A minibinder against an Acinetobacter tyrosine recombinase

The surface this binder covers is a patch of helices and adjoining loops, where hydrophobic side chains lie among polar and charged ones. It belongs to a tyrosine-type recombinase/integrase from the Acinetobacter calcoaceticus/baumannii complex, and the sequence used may be a single domain of that protein. The binder has 78 residues and meets the patch with four strands and their loops.

Target sequence: PLPGMIDIETVNQILDQPMPEKPIDQQMWLRDKAMLELLYSSGLRLAELQGLTIKDIDFNRHLVRSTGKGNKTRIVPFGKKAKESLLNWLTVYNIWK

Starting binder sequence: MTEEIVEYFEERGYTVEDVHPSPLGGVVVVIATDPDGEQRVYVVQFLPDEDPNLVRYRIYDATEDSDAPPIEGYIRLR

Backbone model:
């Protein structure tokens, strides 16, 4: 999982850098950027993010549903930058199945 | 080509809410509402064809993240 492999400061450094030139590095950069932007704008904890699926995300209303402690669900908003980063990542994610 | 993909979905009862082009080119993400009112997310890959007047496309249903093969088709440019 991403949190066990990359610490937060490493993710922040990636966020501040331009997109790399090699295609394989671009895919990782897009993934990491989307995760960081969503964490930052939504207030979700990393464990909550790991449990999300595309069905949990309402792109039109900028809302995400998460299941928190005690199996309680909550709906939290996310920002415009997070939406754009998620969509950028989705453009490359499905190709790798 | 975006207009043609929007028409593809609208002809099938979807309301297209957003079309997001890939920063790397050649792909768009389509956010649409299906006839039942549910959000669907599709990834559309555009591919060149031997005929320069055609563009091939493949549509993947990202909502379900399934192993099903993509829907394939063509767009005639002229």
């Amino acid at each position: 999982p991403l949190p066990g492999m990359i610490d937060i400061e490493t993710v922040n450094q990636i966020l501040d850098q331009p997109m790399p030139e090699k295609p394989i590095d671009q895919q990782m950069w897009l993934r990491d950027k989307a995760m960081l932007e969503l964490l930052y704008s939504s207030g979700l904890r990393l464990a909550e993010l790991q449990g999300l699926t595309i069905k949990d995300i309402d792109f039109n209303r900028h809302l995400v549903r998460s299941t928190g402690k005690g199996n309680k669900t909550r709906i939290v908003p996310f920002g415009k930058k997070a939406k754009e980063s998620l969509l950028n990542w989705l453009t490359v994610y499905n190709i790798w199945k | 080509m975006t207009e043609e993909i929007v028409e593809y979905f609208e002809e099938r009862g979807y309301t297209v809410e957003d079309v997001h082009p890939s920063p790397l080119g050649g792909v768009v993400v389509v956010i649409a509402t299906d006839p039942d009112g549910e959000q669907r997310v599709y990834v559309v890959q555009f591919l060149p064809d031997e005929d320069p007047n055609l563009v091939r496309y493949r549509i993947y249903d990202a909502t379900e993240d399934s192993d099903a093969p993509p829907i394939e088709g063509y767009i005639r440019l002229r």

However plausible they look, all structures and binding effects here are computed, not measured.

At the start, binder V27, V29, I31 and V41 lie across target I54, F59, L87, L90 and T91. Around them, binder H20 hydrogen bonds to target N88, binder S22 to target T91, and binder Q39 to the backbone of target I57 and F59. Binder D18 and E64 form salt bridges with target K83 and K55, respectively. Each candidate carries replacements in the binder and is compared with its parent, the best design so far.

The first candidate changes S to L at position 22, P to H at position 23 and S to Y at position 66. As modeled, it appears to impair binding severely. In the parent, S22 bonds to target T91, P23 rests against target M19 and N88, and the backbone of S66 bonds to target K97. Leucine has no hydroxyl to offer, and losing proline may loosen the loop. The candidate cannot be placed reliably on the target, however, and no replacement can be singled out.

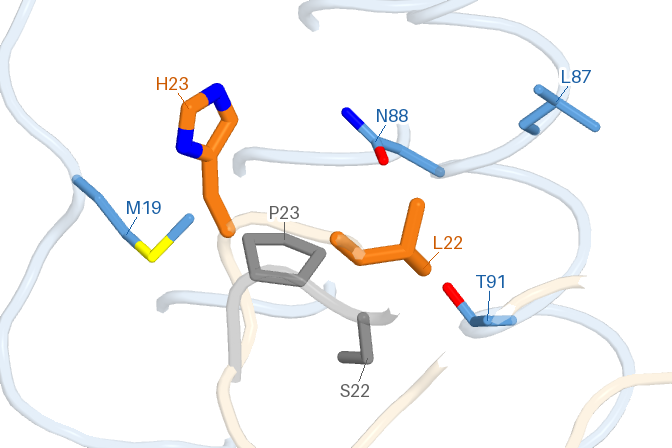
S to L at position 22 and P to H at position 23, with old side chains gray, new ones orange, and target M19, L87, N88 and T91 blue. Each close-up shows one of several predicted models, with close polar atoms joined by dashes; the text counts only contacts that most of the models share.

It seems that S to E at position 22, placed alone in the parent, is highly unfavorable to predicted binding. No dependable bound structure emerges. A reasonable inference is that the small serine fits closely against target T91, where a longer, charged glutamate cannot make the same hydrogen bond.

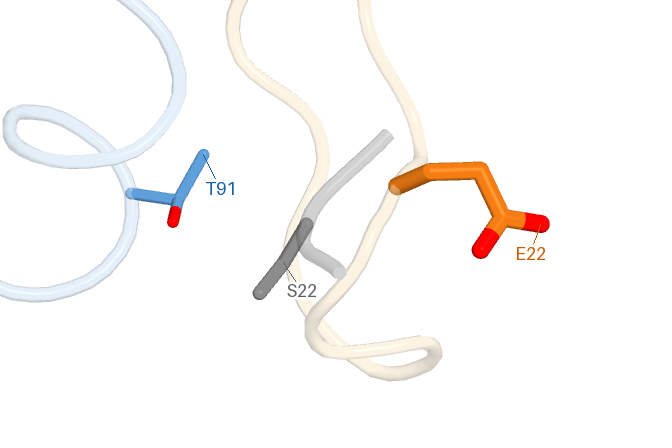
S to E at position 22 beside target T91, with the candidate laid onto the parent's pose.

The candidate with H to V at position 20, Q to T at position 39 and T to E at position 63 is predicted to bind less avidly than the parent. Its placement is uncertain, so only the old contacts offer clues. Valine cannot reproduce the histidine's bond to target N88, and threonine may be too short to reach the backbone of target I57 and F59. Any attraction between the new glutamate and target K55 apparently fails to compensate.

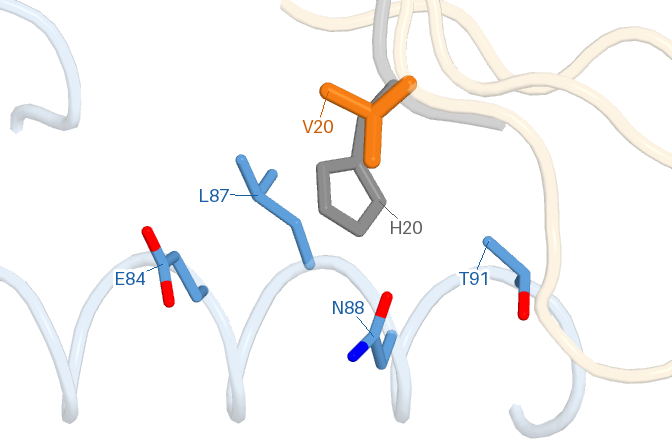
H to V at position 20, with target E84, L87, N88 and T91.

With E to K at position 17, G to D at position 26 and V to I at position 43, predicted affinity goes down. In the parent, E17 lies against target N60, G26 has no lasting contact, and V43 grazes target L90, T91 and N94. The charge reversal, the loss of a flexible loop glycine or the added bulk could each matter, and there is no trustworthy complex to help choose among them.

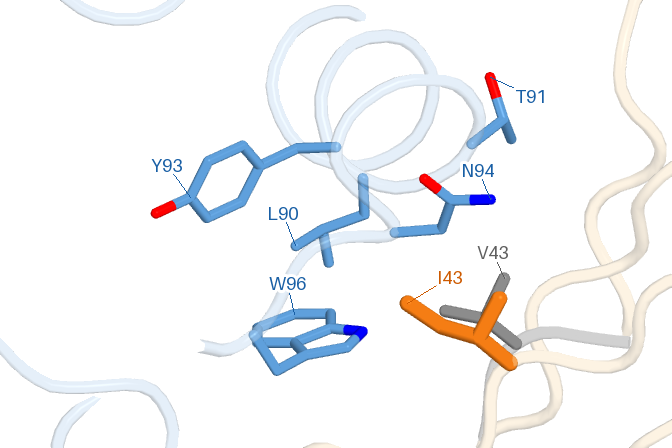
V to I at position 43, with target L90, T91, Y93, N94 and W96.

For S to D at position 22, Q to T at position 39 and A to Y at position 62, we'd expect binding to be much weaker than the parent's. The bound arrangement is unresolved. Binder A62 only brushes target I54, whereas the other two positions supply hydrogen bonds. Aspartate again puts an acid where serine meets target T91, which echoes the glutamate result without proving the same cause.

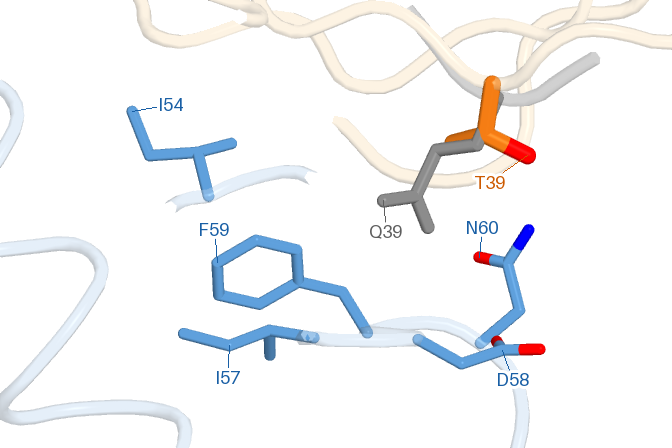
Q to T at position 39, laid onto the parent's pose, with target I54, I57, D58, F59 and N60.

The next change is D to Y at position 67, and the computed verdict is strongly destabilizing for binding. The parent's aspartate makes only glancing contact with target K97, and the candidate has no well-defined place on the target. So little contact does not explain so large a loss.

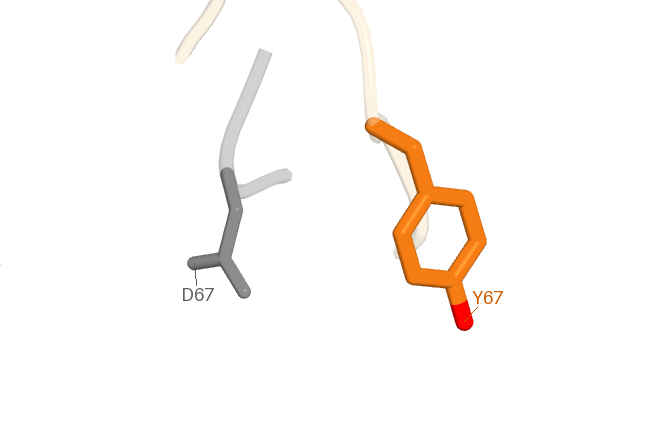
D to Y at position 67, laid onto the parent's pose, with no target residue near enough to draw.

Modeled next are E to W at position 17, H to L at position 20 and I to A at position 31, which together appear to impair binding greatly. No reliable complex is obtained. Leucine cannot hydrogen bond to target N88, alanine probably leaves a gap where isoleucine meets target F59 and L87, and tryptophan adds bulk near target N60. Their separate costs are unknown, and the starting design remains the parent.

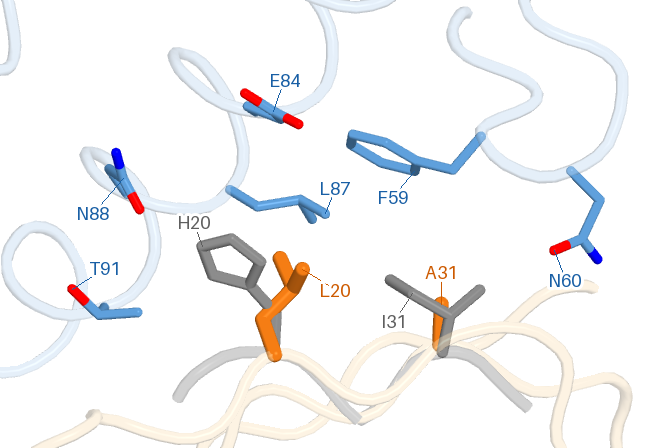
H to L at position 20 and I to A at position 31, laid onto the parent's pose, with target F59, N60, E84, L87, N88 and T91.

It seems that A to R at position 62 is highly favorable to predicted binding. Where alanine scarcely reaches target I54, arginine lies against target N94. Its long, flexible side chain probably spans a gap between the binder loop and the target that a methyl group cannot. As the only replacement, it earns the credit, and this candidate becomes the parent.

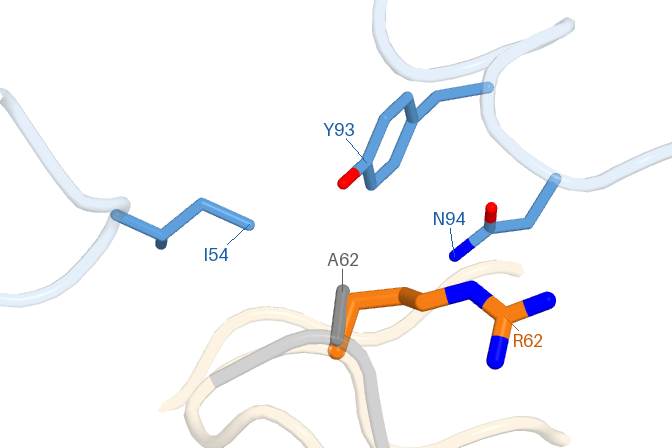
A to R at position 62, with target I54, Y93 and N94.

The candidate with L to Y at position 24, T to N at position 63 and D to L at position 65 is expected to bind far less avidly than its parent. Binder Y24 keeps target M19 and trades target Q26 for V92, binder L65 gains target I54 and Y93, and position 63 stays marginal. Elsewhere, binder Y60 and R62 gain contacts, but the bond from binder S22 to target T91 disappears, along with some packing by binder H20 and P23. New contacts evidently do not guarantee improvement, and the parent stays.

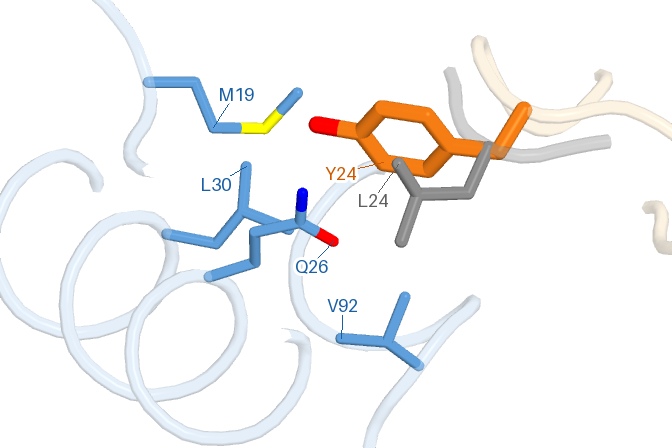
L to Y at position 24, with target M19, Q26, L30 and V92.

With Q to E at position 39, predicted affinity goes down. Glutamine's amide can both donate and accept hydrogen bonds, which suits the backbone of target I57 and F59. Glutamate, which only accepts, keeps the bond to target F59 and adds one to target N60, but loses the bond to target I57 and sits near the negative charge of target D58. Binder I31 also loses target L87. Repulsion and the missing donor are plausible causes.

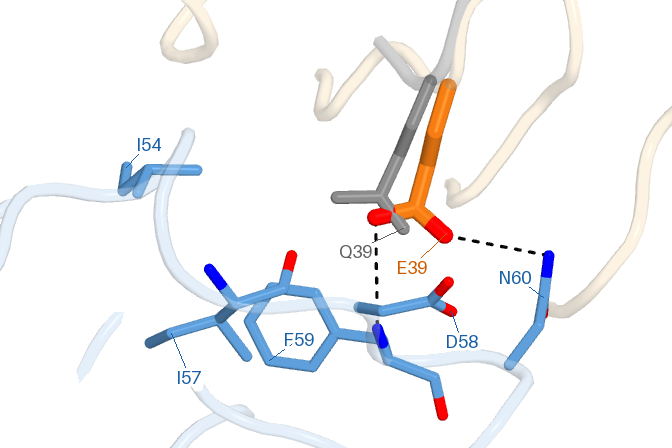
Q to E at position 39, with target I54, I57, D58, F59 and N60.

For L to Y at position 24, V to A at position 43 and D to L at position 65, we'd expect binding to be stronger than the parent's. The tyrosine ring now nestles among target M19, L30, V92 and W96, while leucine covers target I54 and Y93 in place of an aspartate with no stable partner. Binder Y60 gains target I95, and binder R62 gains packing and a backbone bond at target L90. Binder H20 and P23 again lose some packing, but S22 keeps its bond.

Two of these replacements also appear in the much poorer candidate that carries asparagine at position 63. Alanine at position 43, like valine, only skims target L90, so it may let the sheet settle differently, or the asparagine may be harmful. The comparison cannot separate these explanations. All three replacements join R62 in the new parent.

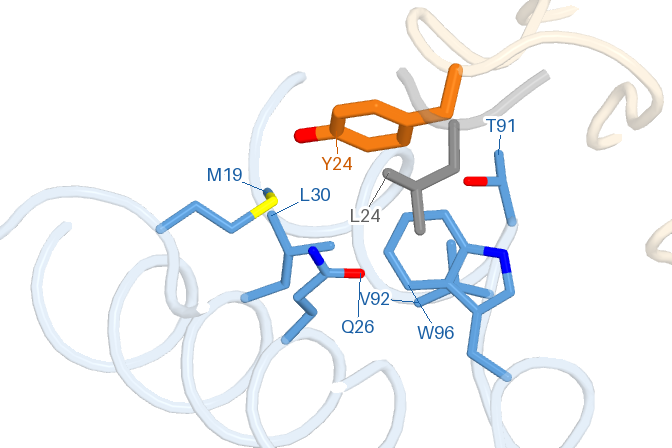
L to Y at position 24, with target M19, Q26, L30, T91, V92 and W96.

The next changes are E to D at position 17, Q to W at position 45 and E to I at position 64, and the computed verdict is destabilizing for binding. Aspartate adds a hydrogen bond to target N60, and tryptophan extends beyond target I95 to T91 and V92. Meanwhile, binder S22 loses its bond to target T91, and binder V29 shifts from target L90 and T91 to L87, perhaps because the large ring displaces them. Isoleucine still touches target K55 but forfeits the salt bridge, another possible cost.

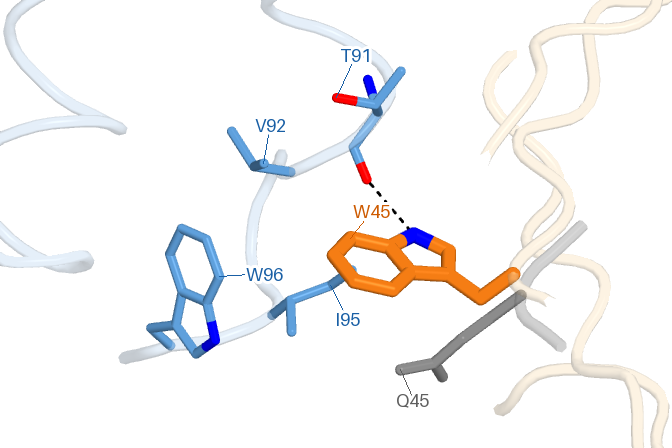
Q to W at position 45, with target T91, V92, I95 and W96.

Modeled alone, H to W at position 20 appears to leave binding essentially unaffected. Tryptophan preserves the contact with target L87 and the hydrogen bond to target N88, and adds packing against target E84 and N88. Both rings carry an NH group, so the bond may matter more here than extra surface. The parent keeps its histidine.

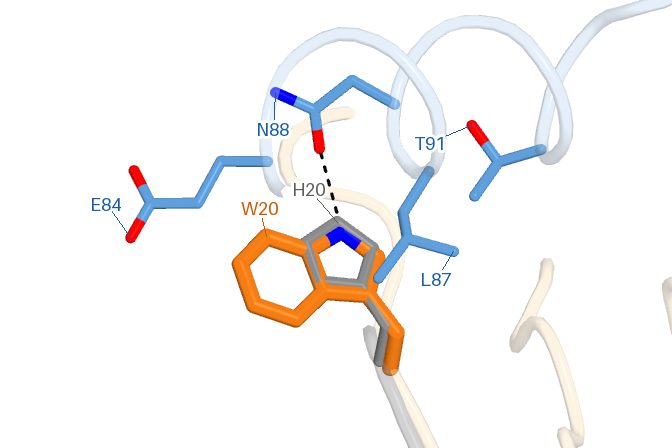
H to W at position 20, with target E84, L87, N88 and T91.

It seems that Y to E at position 24, Q to H at position 39 and R to Y at position 62 are together very unfavorable to predicted binding. Glutamate abandons the hydrophobic cluster of target M19, L30, V92 and W96, and nearby binder S22 and P23 lose contacts too. Histidine bonds to the backbone of target F59 but not I57. Tyrosine retains arginine's contacts with target L90 and Y93, so suspicion falls mainly on the other two replacements.

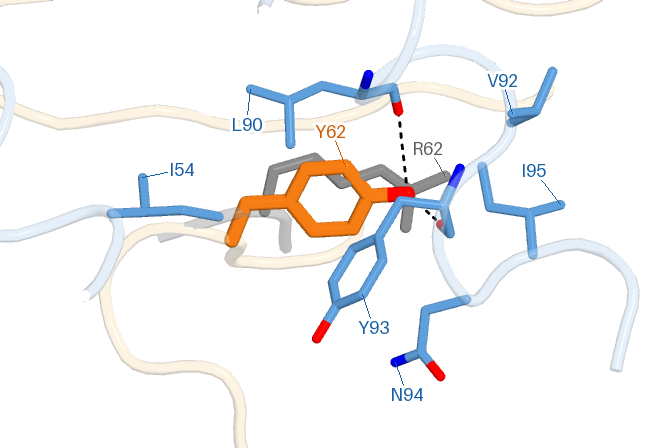
R to Y at position 62, with target I54, L90, V92, Y93, N94 and I95.

The candidate with Q to M at position 39, V to I at position 41 and L to I at position 65 is predicted to bind less avidly than the parent. Both isoleucines keep the old contacts, and binder I65 adds target W89. Methionine, however, makes neither of glutamine's backbone hydrogen bonds. That is the most evident cost, although binder E17 and I31 also lose contact with target N60 and L87.

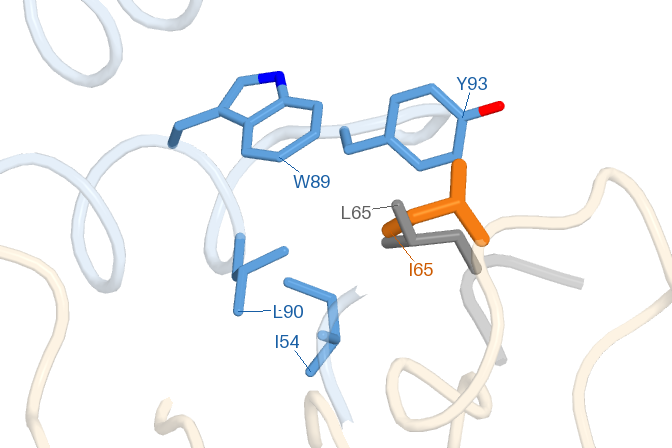
L to I at position 65, with target I54, W89, L90 and Y93.

With Q to E at position 39, Q to E at position 45 and L to Y at position 65, predicted affinity drops sharply. Binder E39 again faces the like charge of target D58, binder E45 gives up target I95, and binder Y65 leaves target I54 and Y93. Each replacement sacrifices something, so the damage may be shared.

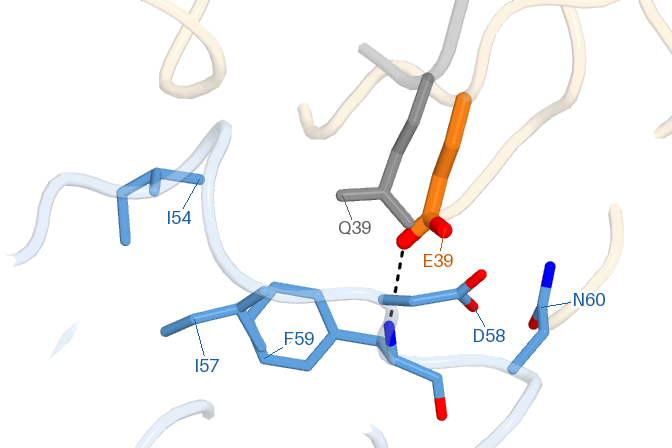
Q to E at position 39, shown among target I54, I57, D58, F59 and N60.

For L to Y at position 65 alone, we'd expect binding to be much weaker than the parent's. Leucine fits against target I54 and Y93, whereas tyrosine only grazes the latter. As in the preceding candidate, binder Y24 loses target W96 and binder R62 loses its packing against target L90. The larger ring probably fits this site poorly and shifts the binder enough to disturb other contacts.

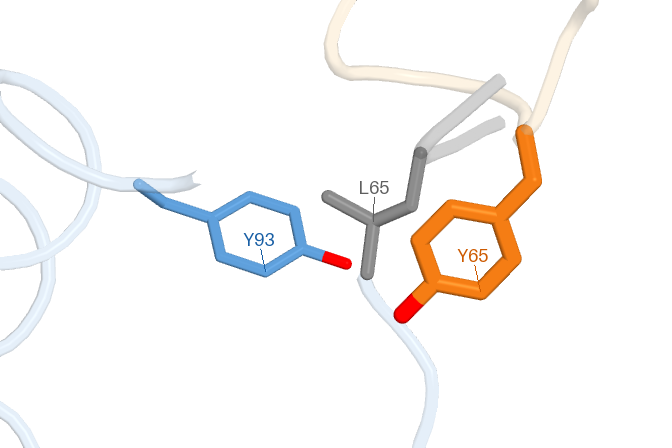
L to Y at position 65 beside target Y93, with the parent laid onto the candidate's pose.

The best design overall carries L to Y at position 24, V to A at position 43, A to R at position 62 and D to L at position 65. Its predicted binding is far better than that of the starting design, and its interface is modeled with confidence.

Final binder sequence: MTEEIVEYFEERGYTVEDVHPSPYGGVVVVIATDPDGEQRVYAVQFLPDEDPNLVRYRIYDRTELSDAPPIEGYIRLR

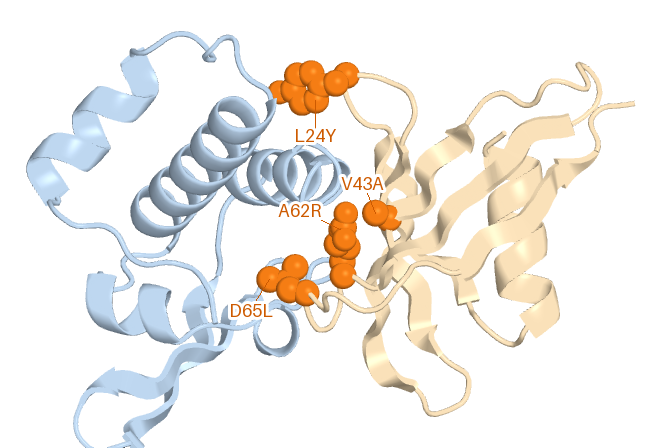
The whole final complex, with the target pale blue, the binder pale orange and the side chains that differ from the start as orange spheres.

Against this target, the predictions favor a hydrophobic sheet face, with binder V27, V29, I31 and V41 covering target F59, L87, L90 and T91, flanked by loops that reach the surface. Arginine at binder position 62, which ends up against target L90 and Y93, is the one gain shown in isolation. Tyrosine at position 24 in the cluster around target W96, leucine at position 65 against target I54 and Y93, and alanine at position 43 are supported only as a set.

The predictions also favor keeping the binder's polar anchors: a small serine at position 22 for target T91, a hydrogen-bonding ring at position 20 for target N88, and glutamine at position 39 for the backbone of target I57 and F59. The best design retains acids at positions 18 and 64 opposite target K83 and K55. The clearest things to avoid are glutamate at binder positions 22 or 39 and tyrosine at positions 65 or 67. More tentatively, the predictions disfavor charge at position 24 and added bulk that comes at the expense of existing hydrogen bonds.